# Edits to a helical minibinder against the Spo0A C-terminal domain

The target is the C-terminal domain of Spo0A, the transcription factor that initiates sporulation in spore-forming bacteria. The site under study comprises a helix, the long loop leading into it and the end of the preceding helix. A 72-residue minibinder addresses this surface with two helices of its own. All structures here are computed, and every outcome is a judgment of those modelled interfaces rather than a measurement.

Target sequence: MNETEKILCSIGITPNFKGYGYILEAVDILHEHPHKSMEGLYKEIQCKYKVKTWQSVRNAIRYCVARLQVKSNKEAFEKIFEIKLQEDTNIKNSVFLQLIAKNRHY

Starting binder sequence: GPEILRKLKEAYDTLARAANAVQELIIELYEEFKKAGGERAEELRKTLNKLLPIPSTISDAQKEVRKLINAQ

Co-folded model of the target and the binder:
């Protein structure tokens, strides 16, 4: 299991989520192309996974990121990235994906 | 009227640019944070913690502006 997969599982995002594979692909793309637009990113994943709409890719990833509302997942994320998230505030897909892509520790 | 609609669309675009600017700053500071030590790292962490929710807050404001655009 690669480093990104270990992070995702630690924060409660497991392979049974539709967005799991999309996040793995998104992080790989952002590693190679750190300035890629979010719409371009979703459309590239849409094409690779033959998804009907790029919005479906965005929404599947959003659902995964929403797992950070669960306290234990949020705490795991905060420990991994050494940050503090405000209570009841979600982070955007773009911030979530970029933090993972830029994580030098893992 | 048409002028109000134009100004609402301008406000929406300005909010979009602000959200992107904060996102880029978050990522830049995170990369700097991972290299830093001691007092500098703590300053960056405090700043990052305050910035992390801001793109989402701006996005919420954009949704309200969109509702007004759609009501025109």
């Amino acid at each position: 299991m690669n480093e990104t997969e270990k992070i995702l599982c630690s924060i409660g995002i497991t392979p049974n989520f539709k967005g799991y594979g999309y996040i793995l692909e998104a992080v790989d793309i952002l590693h190679e192309h750190p300035h890629k637009s979010m719409e371009g990113l979703y459309k590239e994943i849409q094409c690779k996974y033959k998804v009907k709409t790029w919005q479906s890719v965005r929404n599947a990833i959003r659902y995964c990121v929403a797992r950070l509302q669960v306290k234990s997942n949020k705490e795991a994320f905060e420990k991994i990235f050494e940050i503090k998230l405000q209570e009841d505030t979600n982070i955007k897909n773009s911030v979530f994906l970029q933090l993972i892509a830029k994580n030098r520790h893992y | 009227g048409p002028e109000i609609l134009r100004k609402l669309k301008e406000a929406y675009d300005t909010l979009a640019r602000a959200a992107n600017a904060v996102q880029e700053l978050i990522i830049e500071l995170y990369e700097e944070f991972k290299k830093a030590g001691g007092e500098r790292a703590e300053e960056l962490r405090k700043t990052l913690n305050k910035l992390l929710p801001i793109p989402s807050t701006i996005s919420d404001a954009q949704k309200e502006v969109r509702k007004l655009i759609n009501a025109q």

In the starting model, binder helix 1 uses Gln23, Ile26, Ile27, Tyr30 and Glu31 to meet the target helix between Ser94 and Lys102, with Tyr30 and Phe33 also reaching target Phe81 and Glu82, respectively. Binder helix 2 follows the target loop from Ile83 to Lys92 through Asn49, Leu52, Pro53, Pro55 and Ser56. All edits are to the binder, and each mutant is compared with the baseline, the best design up to that point.

## Arg45Phe

Arg45Phe is predicted to be damaging and is not retained. Arg45, on helix 2, only grazes target Glu82, yet with phenylalanine there the complex cannot be modelled confidently. A flexible cation plausibly suits this acidic neighbourhood better than a rigid ring, although so slight a contact hardly explains the result.

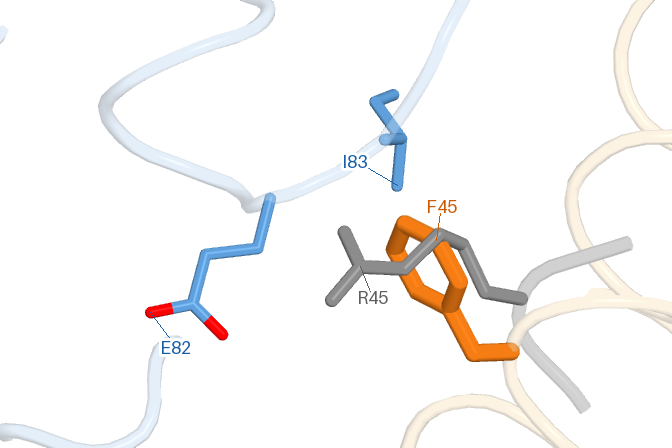
Arg45Phe beside target Glu82 and Ile83, with the old side chain in gray, the new one in orange and target residues in blue. In every panel, a dashed line is a polar contact in that particular model; the text goes by what most predictions agree on, which may be fewer bonds.

## Leu52Phe + Pro53Trp

The calculation disfavors Leu52Phe + Pro53Trp, leaving the baseline unchanged. On helix 2, Leu52 rests against target Ile83 and Leu85, and Pro53 against target Thr89. The mutant has no reliable binding arrangement. The aromatic rings may crowd the target loop, but their effects cannot be separated.

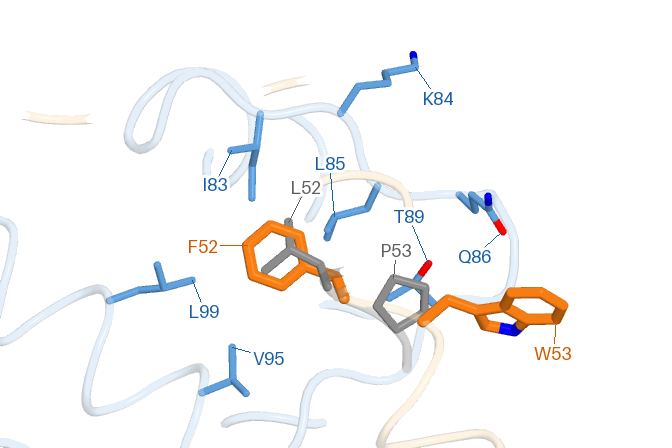
Leu52Phe + Pro53Trp with target Ile83, Leu85, Thr89 and nearby residues.

## Asn49Ser

Asn49Ser ranks higher and becomes the baseline. Serine preserves the hydrogen bond from helix 2 to the backbone of target Lys84 while giving up asparagine's packing against that residue. Binder Tyr30 and Leu48 now reach target Ile83, and Gln23 reaches target Val95, though Ser56 loses its backbone bond to target Asn90. The shorter side chain may let the binder settle closer around Ile83.

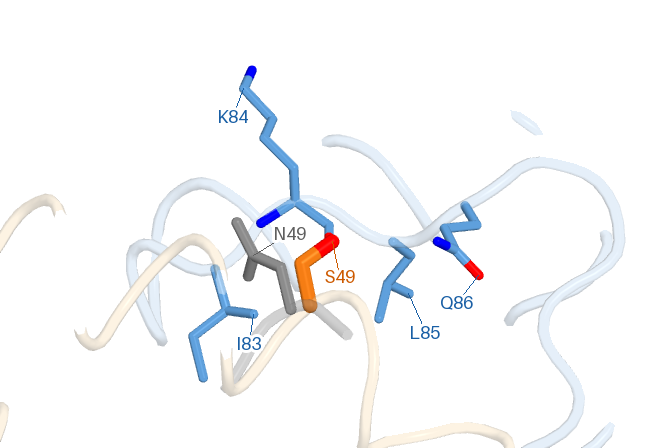
Asn49Ser beside the target stretch from Ile83 to Gln86.

## Arg45Gln + Leu48Phe

Arg45Gln + Leu48Phe ranks far lower and is discarded. In this baseline, Arg45 hydrogen-bonds to the backbone of target Glu82. Gln45 does likewise, shifting its packing to target Lys84, and Phe48 covers target Ile83 as leucine did. Farther away, binder Tyr30 and Glu31 stop packing against target Lys102, while Ile27 and Ser56 gain contacts. The lost charge or the added bulk could be responsible, and the local contacts do not distinguish them.

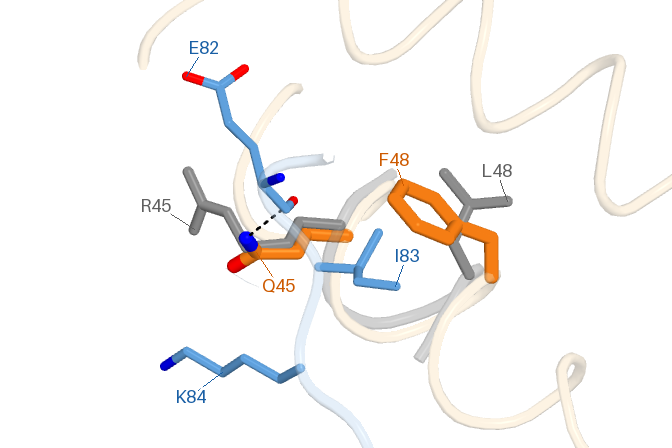
Arg45Gln + Leu48Phe with target Glu82, Ile83 and Lys84.

## Leu48Ile + Pro55Asp

Leu48Ile + Pro55Asp is disfavored, and neither helix 2 edit is kept. Asp55 adds a salt bridge to target Lys92, but Ile48 scarcely reaches target Ile83. Binder Gln23, Ile26 and Tyr30 also lose packing against target Ser94, Val95 and Ile83, respectively. The new charge pair apparently fails to offset a looser interface.

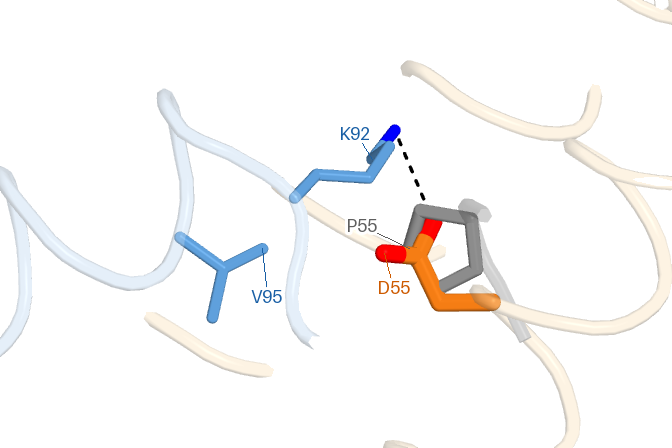
Pro55Asp beside target Lys92 and Val95.

## Glu31Pro

Glu31Pro ranks lower, so the baseline stands. Proline still touches target Lys102 but cannot form glutamate's salt bridge, and binder Lys34 loses its hydrogen bond to the Lys102 backbone. Because proline lacks the amide hydrogen a helix needs, distortion of helix 1 is a plausible cause.

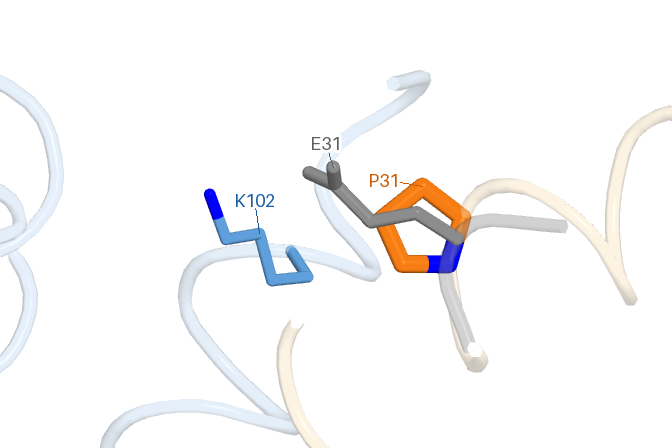
Glu31Pro beside target Lys102.

## Ile27Met + Ser56Gly

Ile27Met + Ser56Gly is predicted to be advantageous, and both edits are carried forward. On helix 1, Met27 retains isoleucine's contacts with target Gln98 and Lys102 and extends to Val95 and Leu99. On helix 2, Gly56 gives up serine's side-chain hydrogen bond and packing with target Asn90. Binder Ile26 and Tyr30 lose contact with target Val95 and Phe81, respectively. Methionine's flexible reach may help, but the gain belongs to the pair.

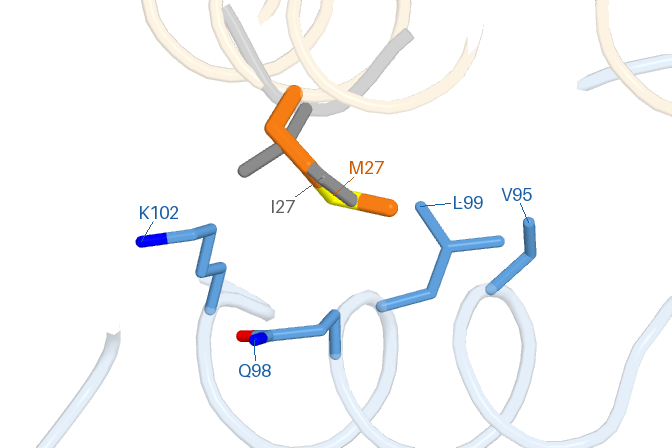
Ile27Met with target Val95, Gln98, Leu99 and Lys102.

## Phe33Leu + Leu52Ile

Phe33Leu + Leu52Ile is predicted to be tolerated, with no clear gain, and is not adopted. On helix 1, Leu33 makes only glancing contacts where phenylalanine lay against target Glu82. Ile52 keeps target Ile83 and adds Leu85 and Ile91, while binder Tyr30 trades target Ile83 for Phe81. Broader packing at one position may balance thinner packing at the other.

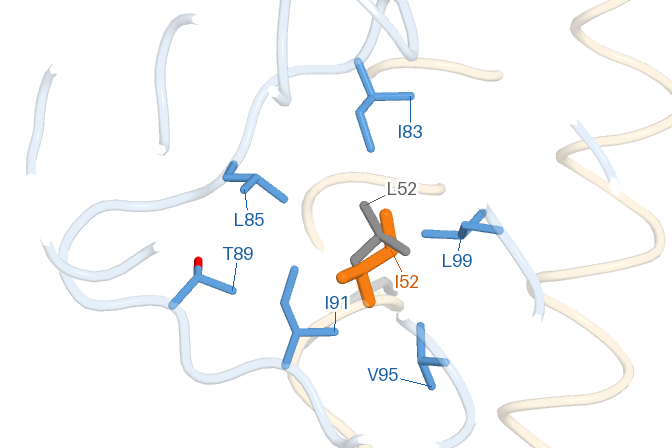
Leu52Ile with target Ile83, Leu85, Ile91 and nearby residues.

## Lys63Gln

Lys63Gln leaves the ranking essentially unchanged and is not kept. Neither side chain makes a persistent target contact from this part of helix 2, consistent with a position outside the interface.

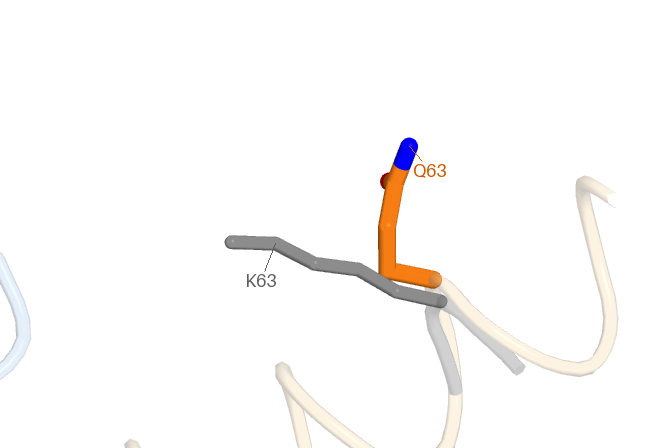
Lys63Gln, with no target residue near enough to draw.

## Ala41Lys + Pro53Ala

The calculation favors Ala41Lys + Pro53Ala, which becomes the baseline. Lys41 brushes target Glu82, which alanine did not steadily reach. Ala53 packs against target Thr89 as proline did, and binder Phe33 gains target Ile83. A positive charge near Glu82 and a more regular helix 2 are both reasonable explanations, though neither is isolated.

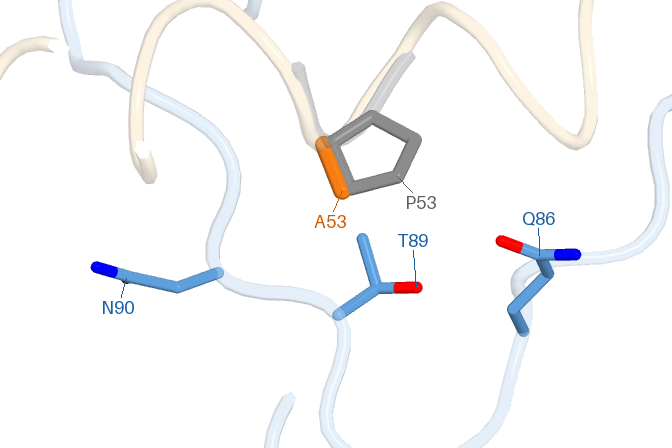
Pro53Ala with target Gln86, Thr89 and Asn90.

## Tyr30Glu + Pro55Ile

Tyr30Glu + Pro55Ile is predicted to be severely damaging and is dropped. In the baseline, Tyr30 lies against target Ile83, Leu99 and Lys102 and hydrogen-bonds to Asn103, while Pro55 meets target Lys92 and Val95. No dependable complex emerges for the mutant. Putting a carboxylate in the ring's largely nonpolar setting is a likely cost, although Ile55 may contribute.

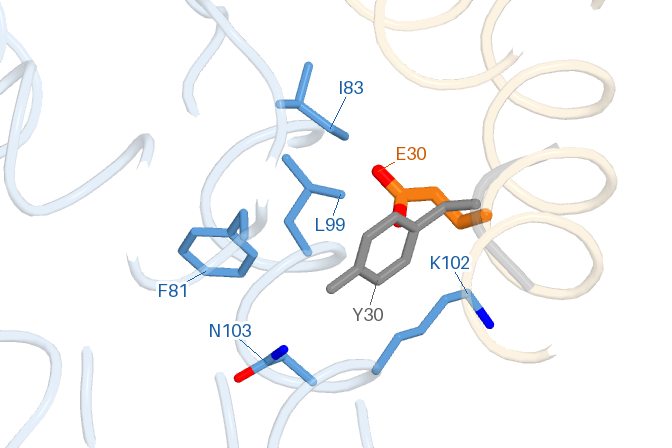
Tyr30Glu, overlaid on the earlier design's pose, with target Phe81, Ile83, Leu99, Lys102 and Asn103.

## Ser49Asp + Lys50Thr

Ser49Asp + Lys50Thr ranks far below the baseline and is set aside. Asp49 keeps the backbone hydrogen bond to target Lys84 and packs against it, while position 50 remains marginal to target Gln86. Binder Tyr30, Phe33 and Leu48 all lose their packing on target Ile83. Like the original asparagine, aspartate may hold the binder away from Ile83, though the threonine's share is unknown.

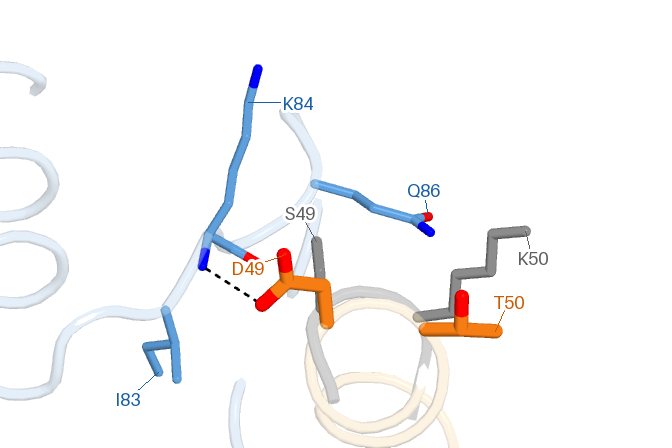
Ser49Asp + Lys50Thr with target Ile83, Lys84 and Gln86.

## Gln23Leu + Glu31Ile

Gln23Leu + Glu31Ile ranks higher and is adopted as the baseline. Both helix 1 edits surrender a polar interaction but keep their packing: Leu23 lies against target Ser94 and Val95 without a hydrogen bond, and Ile31 against target Lys102 without a salt bridge. Binder Glu24 gains a hydrogen bond to target His35, Tyr30 packs against target Asn103, and Leu52 reaches target Leu99, while Met27 leaves target Val95.

Nonpolar side chains may suit Val95 and the hydrocarbon stem of Lys102. The salt bridge is dispensable in this pair, which supports helix distortion as the explanation for Glu31Pro.

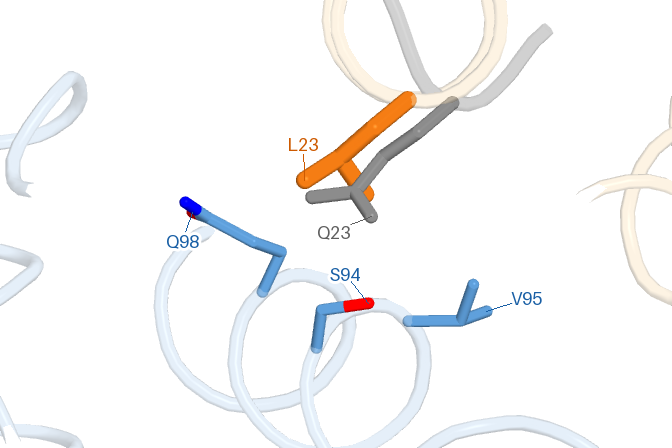
Gln23Leu with target Ser94, Val95 and Gln98.

## Glu24Gln

Glu24Gln is predicted to be neutral, and glutamate is retained. Both side chains hydrogen-bond from helix 1 to target His35, suggesting that the negative charge is unnecessary. A new contact between binder Leu23 and target Gln98 brings no evident benefit.

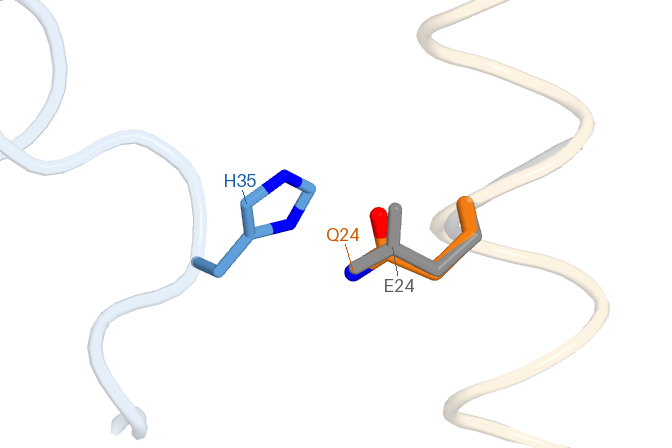
Glu24Gln beside target His35.

## Lys34Tyr + Arg45Ile

Lys34Tyr + Arg45Ile is strongly disfavored and goes no further. In the baseline, Lys34 on helix 1 and Arg45 on helix 2 hydrogen-bond to the backbone of target Lys102 and Glu82, respectively. The mutant cannot be placed on the target with confidence. Long cationic donors may secure these edges of the site, but either loss could dominate.

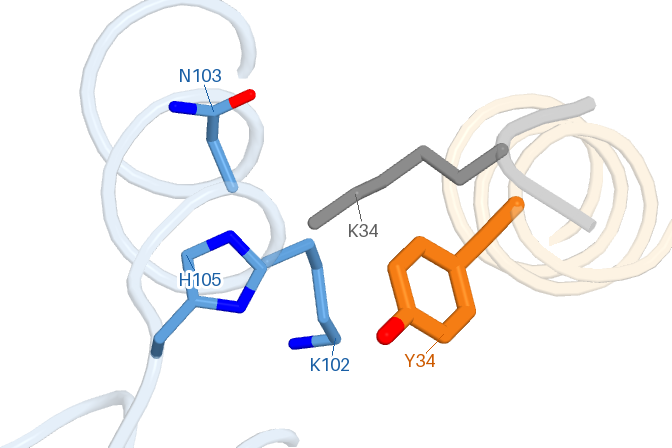
Lys34Tyr, overlaid on the earlier design's pose, with target Lys102, Asn103 and His105.

## Met27Val + Ala53Pro

Met27Val + Ala53Pro ranks about level with the baseline, which stays in place. Val27 keeps the contacts with target Gln98 and Lys102, and Pro53 keeps target Thr89. Hydrogen bonds from binder Glu24 to target His35 and from Ser59 to target Lys92 disappear at no clear cost. This cautions against crediting the earlier gains to methionine or to proline removal alone.

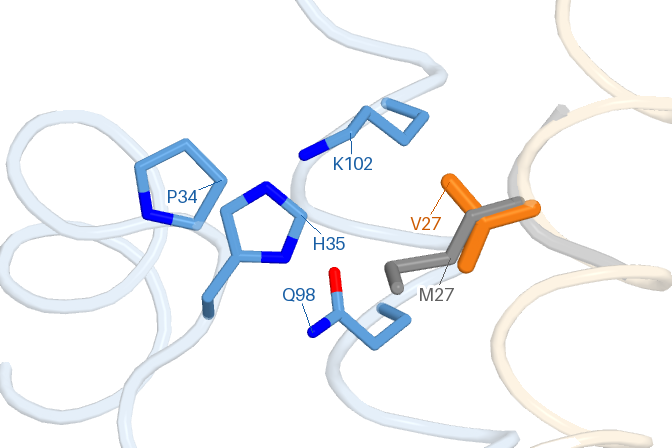
Met27Val with target Pro34, His35, Gln98 and Lys102.

## Tyr30Leu + Arg45Glu

Tyr30Leu + Arg45Glu ranks much lower and is not carried forward. Baseline Tyr30 spans target Phe81, Ile83, Leu99, Lys102 and Asn103, and Arg45 bonds to the backbone of target Glu82. The mutant's placement is unreliable. Leucine lacks tyrosine's breadth and hydroxyl, and Glu45 may repel Glu82, so either edit could account for the loss.

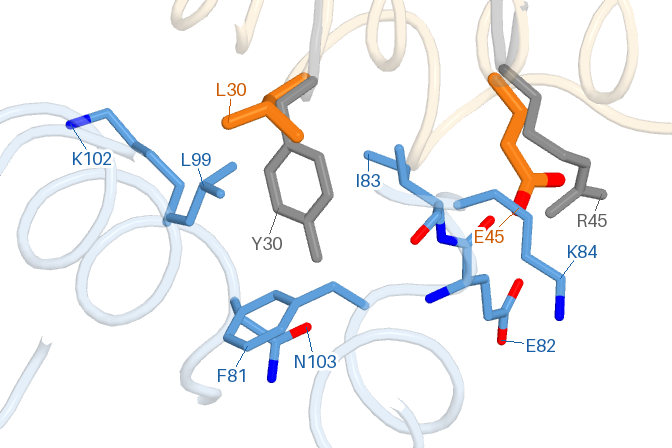
Tyr30Leu + Arg45Glu, overlaid on the earlier design's pose, with target Phe81 to Lys84, Leu99, Lys102 and Asn103.

## Arg45Tyr + Leu52Glu

Arg45Tyr + Leu52Glu is predicted to be highly damaging, and the baseline is kept. The edits replace the arginine bonded to target Glu82 and the leucine packed against target Ile83 and Leu99, leaving no well-defined complex. Burying a charge at position 52 is probably costly, but an aromatic ring at position 45 was already disfavored on its own.

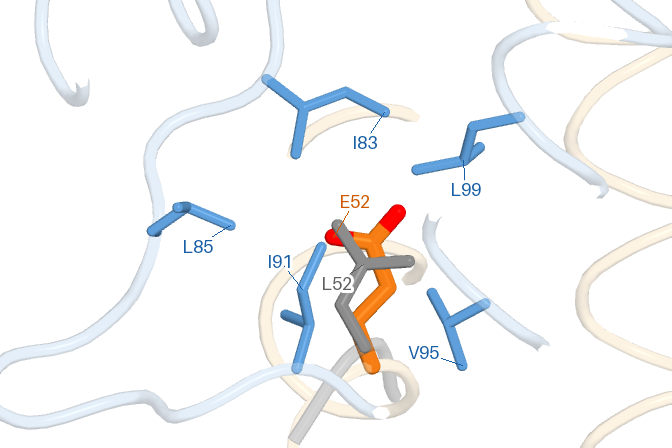
Leu52Glu, overlaid on the earlier design's pose, with target Ile83, Leu85, Ile91, Val95 and Leu99.

## Phe33Val

The calculation strongly disfavors Phe33Val, and phenylalanine stays. Its ring covers target Glu82 and Ile83, whereas valine only skims Glu82. Binder Glu24, Tyr30 and Ile31 also lose interactions along helix 1, and a new salt bridge from Lys41 to target Glu82 does not compensate. Since leucine was tolerated alongside Leu52Ile, valine may be too short or too poorly suited to the helix.

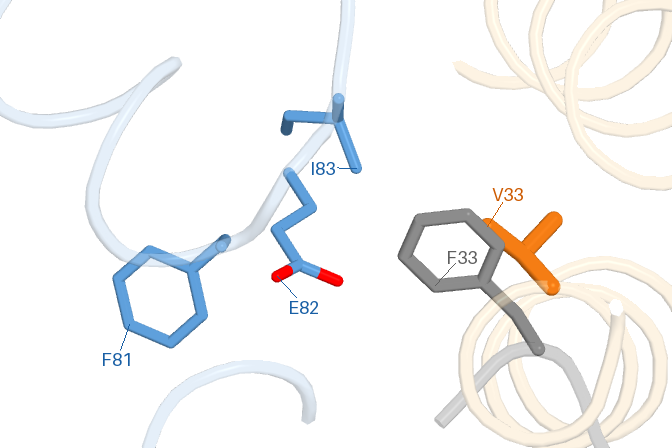
Phe33Val with target Phe81, Glu82 and Ile83.

## The resulting design

The best design overall carries Gln23Leu + Ile27Met + Glu31Ile + Ala41Lys + Asn49Ser + Pro53Ala + Ser56Gly. It ranks far above the starting binder, and its interface is predicted with confidence.

Final binder sequence: GPEILRKLKEAYDTLARAANAVLELIMELYIEFKKAGGERKEELRKTLSKLLAIPGTISDAQKEVRKLINAQ

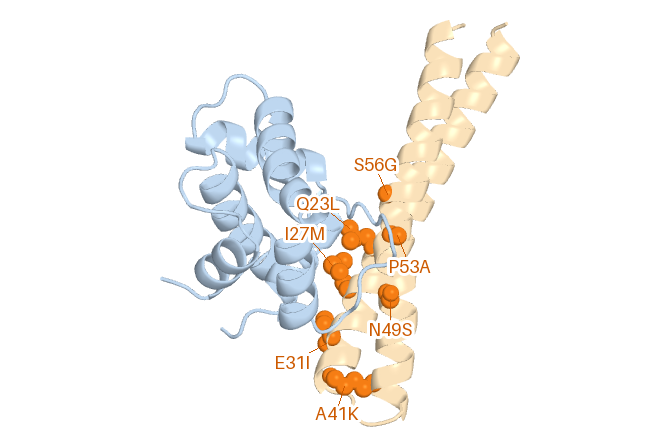
The final complex, with the target in pale blue, the binder in pale orange and side chains that differ from the start as orange spheres.

## What the predictions favor at this site

The predictions favor a nonpolar core around target Ile83 and Leu99, supplied by binder Tyr30, Phe33, Leu48 and Leu52. The preferred side chains are a broad ring with a hydrogen-bonding tip at 30, a large hydrophobe at 33, leucine at 48, and leucine or possibly isoleucine at 52. Along the target helix, nonpolar residues at binder positions 23, 27 and 31 are accommodated against Val95, Gln98 and Lys102, with some freedom of size at 27.

Around this core, the models favor hydrogen bonds to the target backbone: a small serine at 49 for Lys84, arginine at 45 for Glu82 and, less certainly, lysine at 34 for Lys102. Every mutant replacing Arg45 ranks lower, although only phenylalanine is tested alone. Binder position 24 accepts glutamate or glutamine, 53 accepts alanine or proline, and 63 accepts lysine or glutamine.

The changes to avoid are proline at binder position 31 and valine at 33. On the weaker evidence of paired edits, the predictions also disfavor acidic residues at 30, 49 and 52 and aromatic bulk at 48, 52 and 53. An added salt bridge does not rescue the mutants that lose packing on target Ile83.